Mutating a minibinder against a VOC domain-containing protein

A phenylalanine on a helical stretch marked the binding site of this VOC domain-containing protein, offering a nonpolar surface beside strands that carried both hydrophobic and charged side chains.

The target sequence: MFYKSRVMLYAEDVLKISQFFIEQLGAETVETIELPQGDHSIVLRLSKEFELAIFPKAFVQRFSPEVLGPPPSIIFFTKEFEALYEKIETAGEMIENNGLLTFNFSDPEGNYFVIGKAGNL

The starting minibinder, 82 residues long: NVSNFGPDVEEGRREFERAFRFAREGASSPEIRESWLEFLADAYAELERTARAGPSEATLARAEKITSDVVTLVRYFLPPPN

This is the structural model for those sequences.
């Protein structure tokens, strides 16, 4: 049915948030969306079928503030769980429940996300 | 005529009409309405000026940029109709 998802994240500092995901989660820039009056959105790929598009809050406030609600709640499942736990500077404590191992982290603007350990075969 | 700039710009005309309709009739506040109307009116006027100057590499690029800005706003920020 769907082959790719693009999730919007709204940030005060688009470059700073983009650099965080690139440096600590290994995201890759795949597109820059030009916006009116010189604003830009940066689109990151975190996996083959998942993208994060980071838009400036000030721009969105002028055109559609209704989309500026709470940031999306996302769990990223990975086979590189232990490496990310050590690399992500804001990683919280590991939690295991019902065979699922997770930790949370925050971006530089205080949005929280979760990393989950993929099953290994 | 904007159709002289190729299919991408001509297809964008429909998105102009949708966005103008939203701005006039559907914006949730006067401030949002003003933001959309100001942008759209300026974009439309610029597109008409560009069309009157006639087709060239420069005017085609300008028309495509204007159209892309409108399409981007519609794609990401135009609420569905009610």
């Amino acid at each position: 049915m769907f082959y790719k998802s693009r999730v919007m994240l709204y940030a005060e500092d688009v470059l700073k948030i983009s650099q965080f995901f690139i440096e600590q989660l290994g995201a890759e820039t795949v597109e820059t969306i030009e916006l009116p009056q010189g604003d830009h959105s940066i689109v990151l790929r975190l996996s083959k079928e998942f993208e994060l598009a980071i838009f400036p809050k000030a721009f969105v406030q002028r055109f559609s503030p209704e989309v500026l609600g709470p940031p999306p709640s996302i769990i990223f499942f990975t086979k590189e769980f232990e490496a990310l736990y050590e690399k992500i500077e804001t990683a919280g404590e590991m939690i295991e429940n019902n065979g699922l191992l997770t930790f949370n982290f925050s971006d530089p603007e205080g949005n929280y996300f979760v990393i989950g350990k993929a099953g290994n075969l | 005529n904007v159709s002289n700039f190729g299919p991408d710009v001509e297809e964008g005309r429909r998105e102009f009409e949708r966005a103008f309709r939203f701005a006039r009739e559907g914006a949730s506040s006067p401030e949002i309405r003003e933001s959309w109307l100001e942008f759209l009116a300026d974009a439309y006027a610029e597109l008409e000026r560009t069309a009157r100057a006639g087709p060239s590499e420069a005017t085609l690029a300008r028309a495509e940029k204007i159209t892309s800005d409108v399409v981007t706003l519609v794609r990401y920020f135009l609420p569905p109709p009610n």

All structures here were modelled, and every effect on binding was predicted from those models rather than measured.

At the start, binder Ile32, Trp36 and Phe39 on helix 2, with Leu73 on helix 3, gathered around that phenylalanine, target Phe63. Further along helix 3, Tyr76 reached the target's strands and Phe77 lay among its Phe55, Phe59, Val60, Ser64 and Val67. Each step was made on the best design so far.

The first step, F39W/L73K/Y76V, left predicted binding about level with the start and was not kept. In a shifted pose, binder Trp39 still touched target Pro36 and Phe63, Lys73 hydrogen-bonded to the backbone of target Glu34, and Val76 retained only target Met8. New polar contacts may have offset the losses.

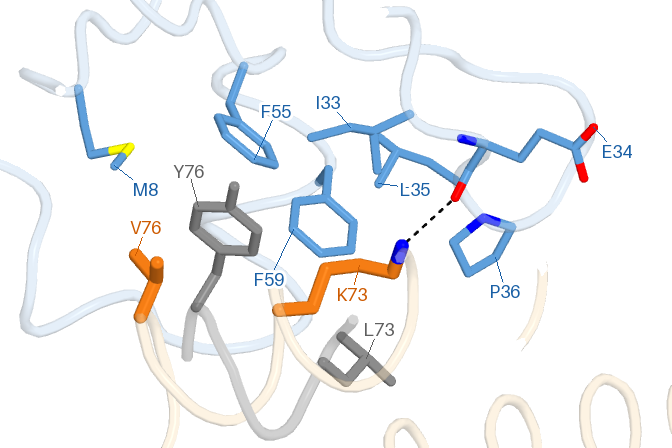
L73K and Y76V near target Met8, Glu34, Leu35 and Phe59, with old side chains gray, new ones orange and target residues blue. Dashes in these pictures mark polar contacts in a single prediction; the text follows the consensus of the predictions, so the two can differ.

With S28K/K65H/L73K, the complex was predicted to form less readily, and the binder could not be placed reliably. The mutations replaced the partners of target Glu66 and Glu34 and put a charge where leucine had met nonpolar residues. Lys73 had been tolerated in the previous combination, so it could not simply take the blame.

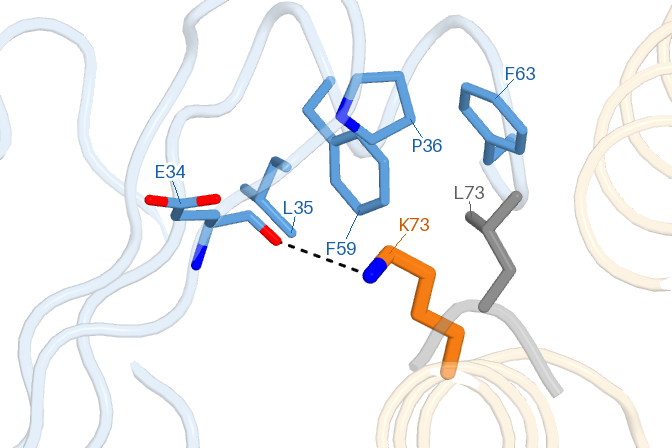
L73K beside target Pro36, Phe59 and Phe63.

The binder carrying F77L was expected to bind about as avidly as the start, which stayed in place. Leucine gave up target Phe55 and Val67 but kept Phe59, Val60 and the backbone-mediated hydrogen bond to Ser64, and picked up Phe63. An aromatic ring was apparently not essential here.

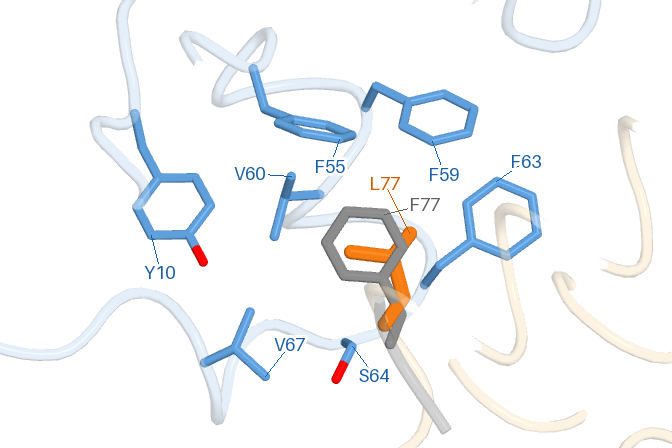
F77L among target Phe55, Phe59, Val60 and Phe63.

When D69V/F77V was introduced, the computed complex was weaker and its geometry uncertain. Binder Asp69 had rested against target Pro36, while Phe77 had filled a hydrophobic pocket that valine was probably too short to span.

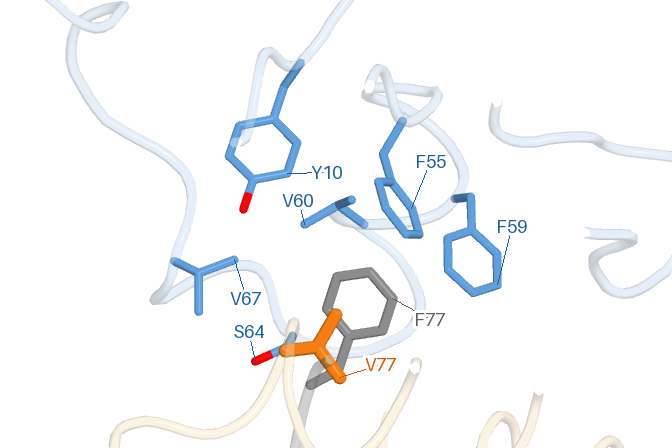
F77V with target Phe55, Phe59, Val60 and Val67.

D69L/F77R was predicted to hurt binding and gave no dependable pose. Burying arginine's charge in the nonpolar pocket would plausibly be costly, though the mutation at binder position 69 may have contributed.

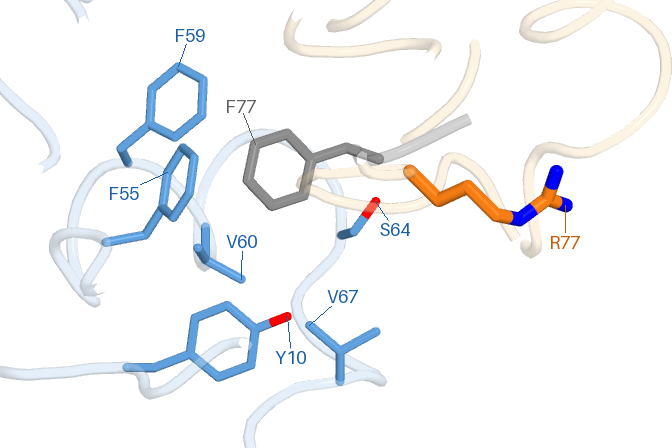
F77R near target Phe55, Phe59, Ser64 and Val67.

I32L/W36I/Y76W reduced predicted engagement, leaving no trustworthy structure to inspect. Binder Ile32 and Trp36 had both leaned on target Phe63, and Tyr76 had hydrogen-bonded to target Arg6. Isoleucine could not have reproduced tryptophan's hydrogen bond to the Phe63 backbone, one possible cause among several.

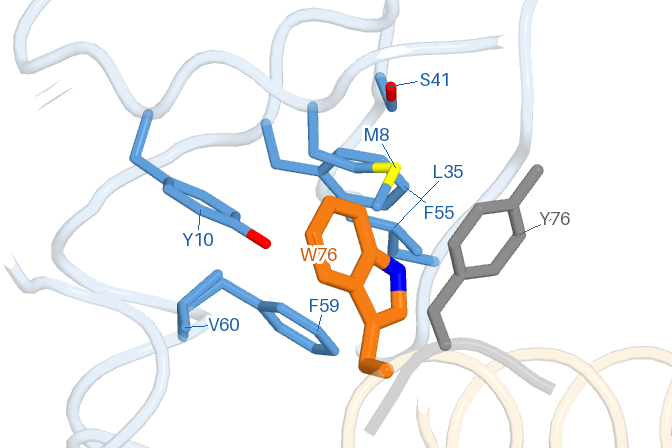
Y76W laid onto the earlier design's pose, near target Met8, Tyr10, Leu35 and Phe55.

After W36K/F39S/F77L, the complex was expected to assemble less readily, and its arrangement was unresolved. Since F77L alone had been neutral, the likelier cause was removing the two helix 2 rings that had covered target Phe63.

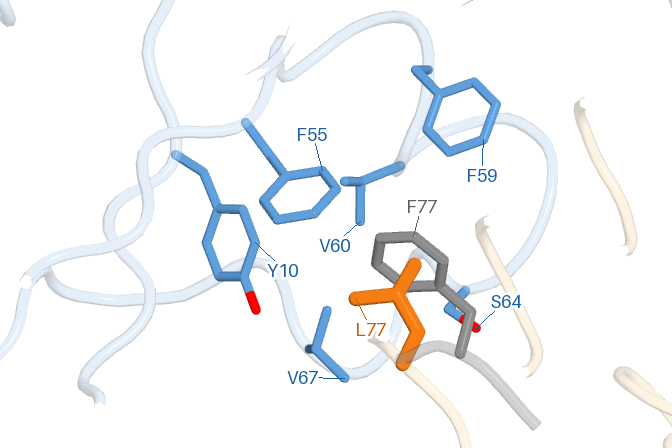
F77L beside target Tyr10, Phe55, Phe59 and Val60.

With F77V alone, the binder was predicted to bind less avidly than the start. No convincing pose emerged, but the comparison with leucine was useful: being hydrophobic was not enough at binder position 77. Valine, shorter and branched close to the backbone, probably could not reach far enough into the pocket.

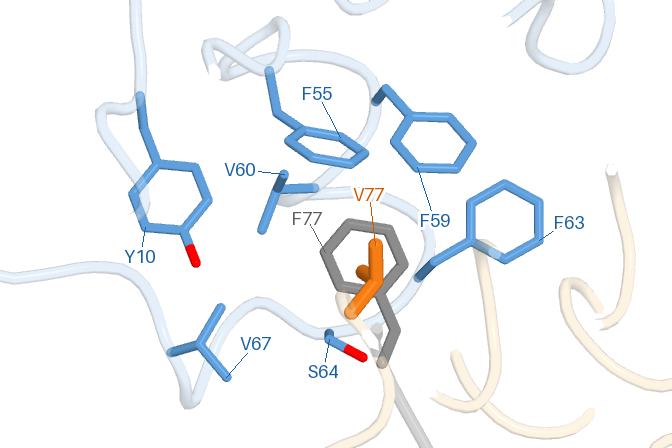
F77V among target Phe55, Phe59, Val60 and Phe63.

Introducing L73V/Y76T made the modelled complex far tighter, and this became the best design so far. Binder Val73 kept leucine's contacts with target Pro36, Phe59 and Phe63, whereas Thr76 touched only target Phe55 and gave up the hydrogen bond to Arg6. Binder Ser35 and Phe39 gained packing against target Arg62, and Phe77 traded target Phe55 for Phe63, although hydrogen bonds to target Glu66 and Ser64 disappeared. The smaller side chains may have let the helices settle better, but neither mutation could be credited alone.

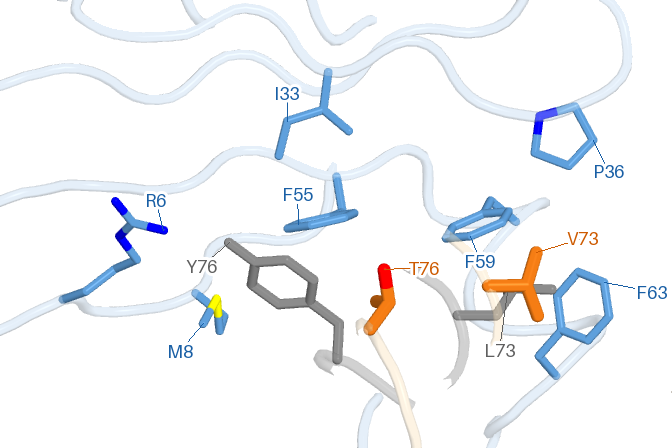
L73V and Y76T with target Arg6, Pro36, Phe55, Phe59 and Phe63.

On this new background, S35Q/W36Y/F77I hurt predicted binding severely, with no credible placement of the binder. Its Ser35 and Trp36 had hydrogen-bonded to the backbone of target Arg62 and Phe63, bonds that depend on side-chain reach. Isoleucine at 77 also shared valine's early branching and perhaps its poor fit.

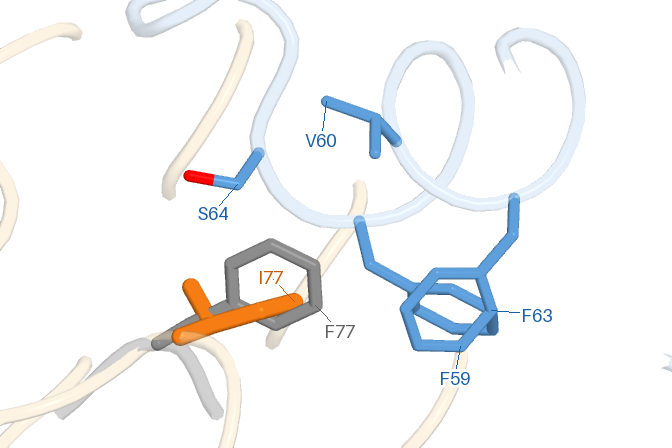
F77I beside target Phe59, Val60, Phe63 and Ser64.

F39Y/K65M/D69L sharply reduced computed engagement. Binder Tyr39 kept target Pro36 and Phe63 but lost Arg62, Met65 could not preserve lysine's salt bridge to target Glu34, and Leu69 lay against target Ile33 and Glu34. The pose shifted, and binder Val73 lost target Pro36 and Phe63. The added nonpolar surface seemed a poor exchange along this acidic strand.

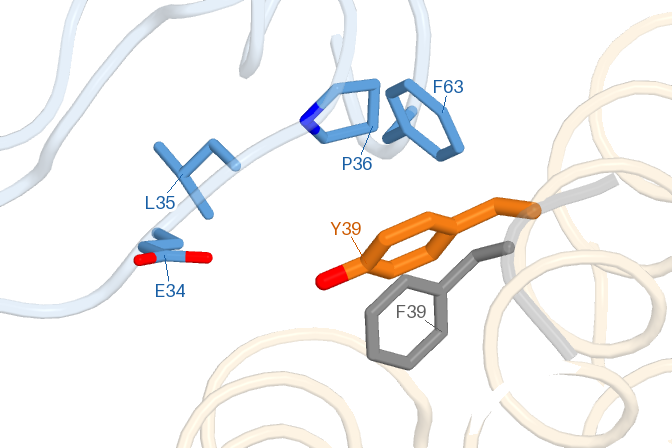
F39Y near target Pro36 and Phe63, with the old binder laid onto the new pose.

With F77Y, the complex was predicted to form more readily, and the mutation was carried forward. The tyrosine hydrogen-bonded to target Tyr10 and added packing against Tyr10, Phe55 and Val67 while leaving Phe63. As the pose shifted, the binder's own Arg62 formed a salt bridge with target Glu34. The gain could have come from the hydroxyl's bond, the new seating or both.

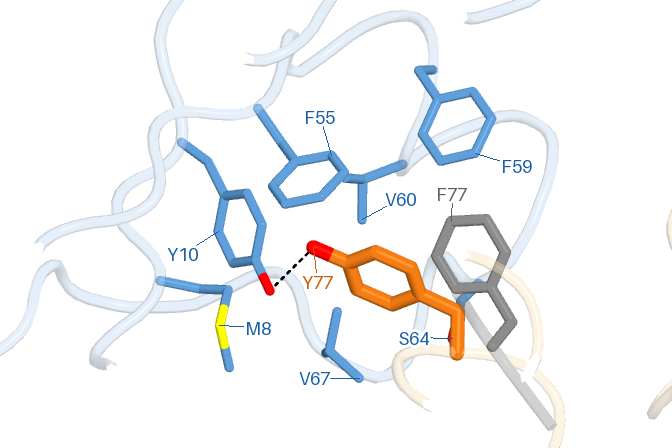
F77Y among target Tyr10, Phe55, Phe59 and Val67.

The D8A/S35N/Y77F binder was expected to bind more avidly still, and became the best design so far. Its Asn35 hydrogen-bonded to the backbone of target Arg62 and lay against Arg62 and Phe63, where serine had touched only Phe63. Binder Phe77 lost the bond to target Tyr10 but kept all of tyrosine's packing partners, so the hydroxyl looked dispensable. Binder Ser28 regained target Glu66, while position 8 made no lasting contact. Asn35 was a plausible source of the gain, though it was not tested alone.

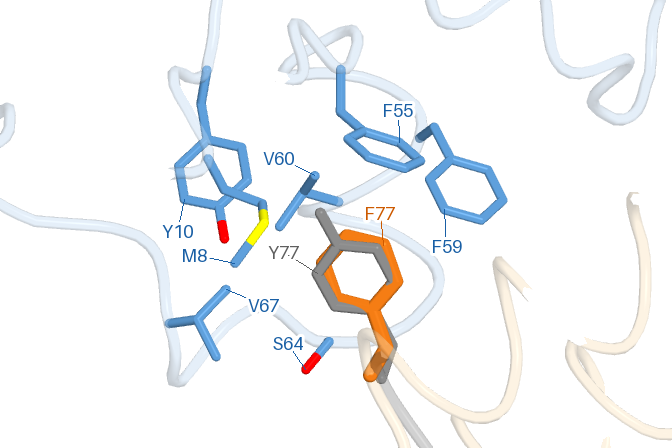
Y77F with target Tyr10, Phe55, Val60 and Val67.

When N35S/D69N/F77I was introduced, the modelled complex was far weaker. Binder Ser35 and Asn69 still made hydrogen bonds to the target, but Ile77 no longer reached target Tyr10, Val60 or Val67. An underfilled pocket was the most visible explanation.

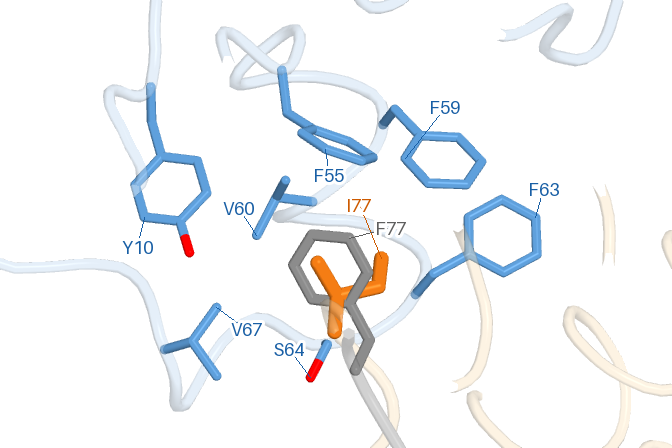
F77I near target Tyr10, Phe55, Val60 and Val67.

I32W, evaluated alone, greatly hurt predicted binding. Isoleucine had fitted against both target Phe63 and Pro65, whereas tryptophan touched only Pro65. The broad, rigid ring was probably unable to nestle between them.

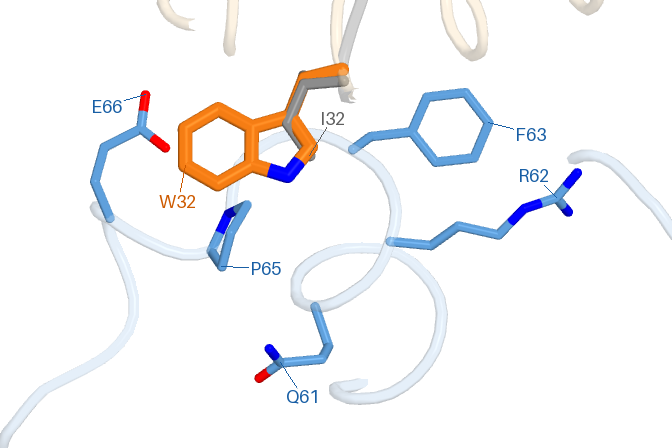
I32W beside target Phe63, Pro65 and Glu66.

S28A/N35S/P55A caused a large drop in computed engagement. Binder Ala28 lacked the hydroxyl that had bonded to target Glu66, and Ser35 held target Arg62 but lost Phe63. In the shifted pose, binder Ile32 also left Phe63, and the salt bridge to target Glu34 broke. Binder position 55 had no stable target contact, though losing a loop proline might have acted indirectly.

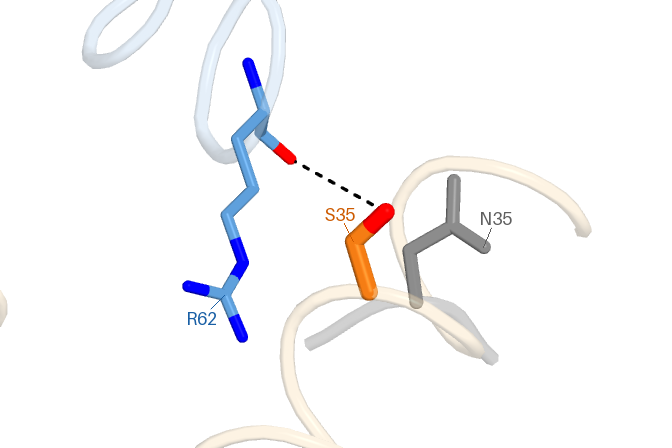
N35S beside target Arg62, with the old binder laid onto the new pose.

After R18L/S28R/T76Y, the complex was expected to form less readily. Binder Arg28 made a salt bridge to target Glu66, and Tyr76 added target Arg6 and Phe55 to threonine's contact with Met8, while binder position 18 stayed out of the interface. These apparently favorable contacts did not explain the decline.

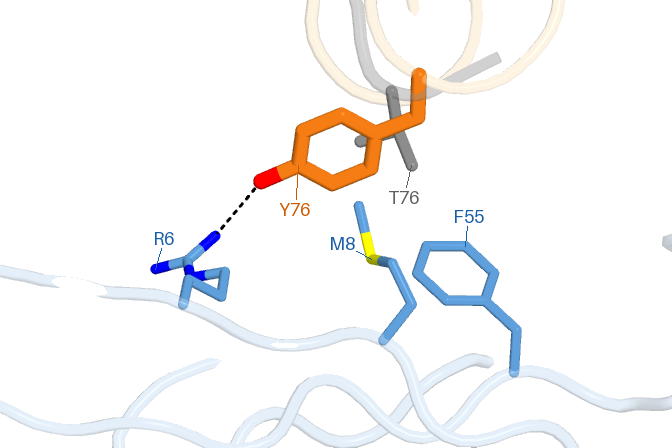
T76Y with target Arg6, Met8 and Phe55.

The binder with D69T was predicted to bind less avidly than the best design so far. Aspartate, despite lying near the like charges of target Glu31 and Glu34, had rested on Ile33 and hydrogen-bonded to the Glu34 backbone. Threonine only grazed Ile33 and Glu34, and binder Ser28 lost target Glu66. Those losses apparently outweighed any relief from repulsion.

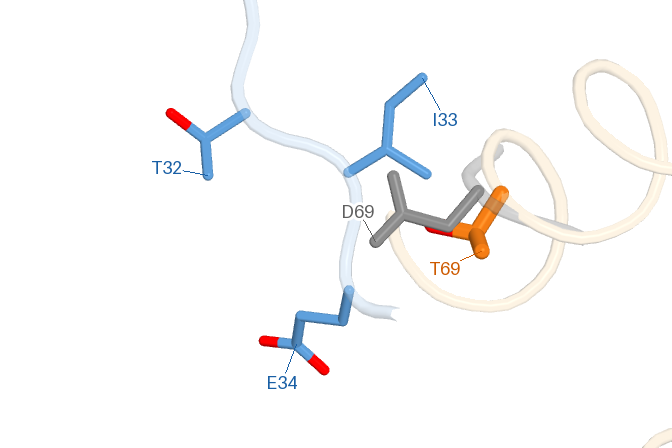
D69T alongside target Thr32, Ile33 and Glu34.

Introducing N35D/F77W made the computed complex far weaker. Binder Asp35 exchanged the hydrogen bond to the backbone of target Arg62 for a salt bridge, and Trp77 added target Met8 to the existing pocket contacts. The pose moved and the bond to target Glu66 was lost. Tryptophan may have been too bulky, but the two effects could not be separated.

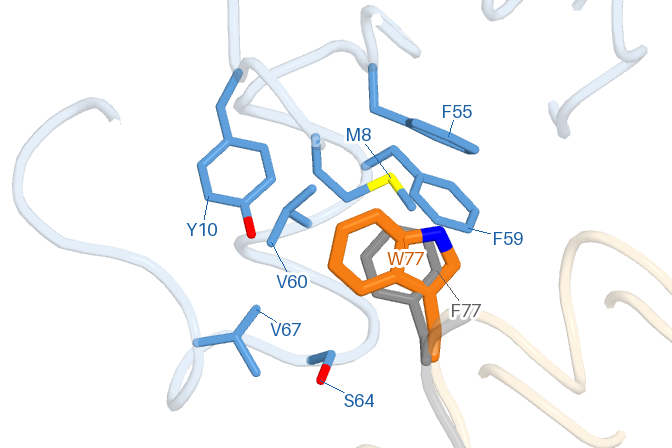
F77W among target Met8, Tyr10, Phe55 and Phe59.

The best design overall came from the D8A/S35N/Y77F step. It differed from the start by D8A/S35N/L73V/Y76T and was predicted to bind far better, with a confidently modelled interface.

Its sequence: NVSNFGPAVEEGRREFERAFRFAREGASSPEIRENWLEFLADAYAELERTARAGPSEATLARAEKITSDVVTVVRTFLPPPN

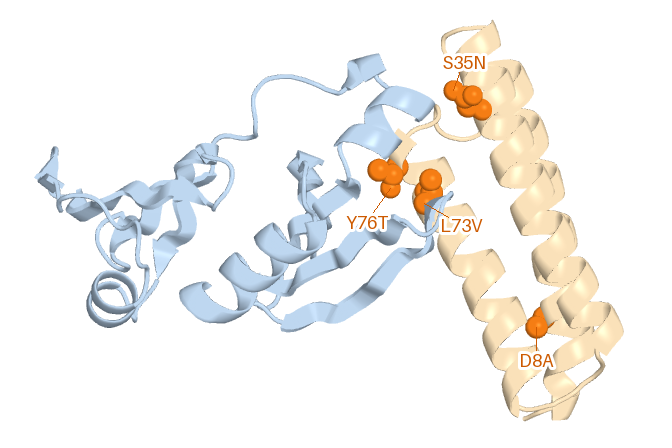
The whole final complex, with the target pale blue, the binder pale orange and side chains that differ from the start as orange spheres.

Taken together, the predictions favored a binder that enclosed target Phe63 and filled the neighboring hydrophobic pocket. On helix 2, that meant a compact isoleucine at 32, tryptophan at 36 and an aromatic ring at 39, with Asn35 and Trp36 hydrogen-bonding to the target backbone. On helix 3, it meant phenylalanine or tyrosine at 77, although leucine was tolerated in the starting design, and the small pair Val73 and Thr76. Around that core, the favored binder used polar residues: its Ser28 met target Glu66, its Glu38 met target Arg62, and its Arg62, Lys65 and Asp69 held the target strand from Thr32 to Glu34.

The clearest things to avoid, each predicted from a single mutation, were valine at binder position 77, tryptophan at 32 and threonine at 69. Combined mutations also argued, less directly, against isoleucine, arginine or tryptophan at 77, against stripping the rings from helix 2, and against making positions 65 and 69 hydrophobic.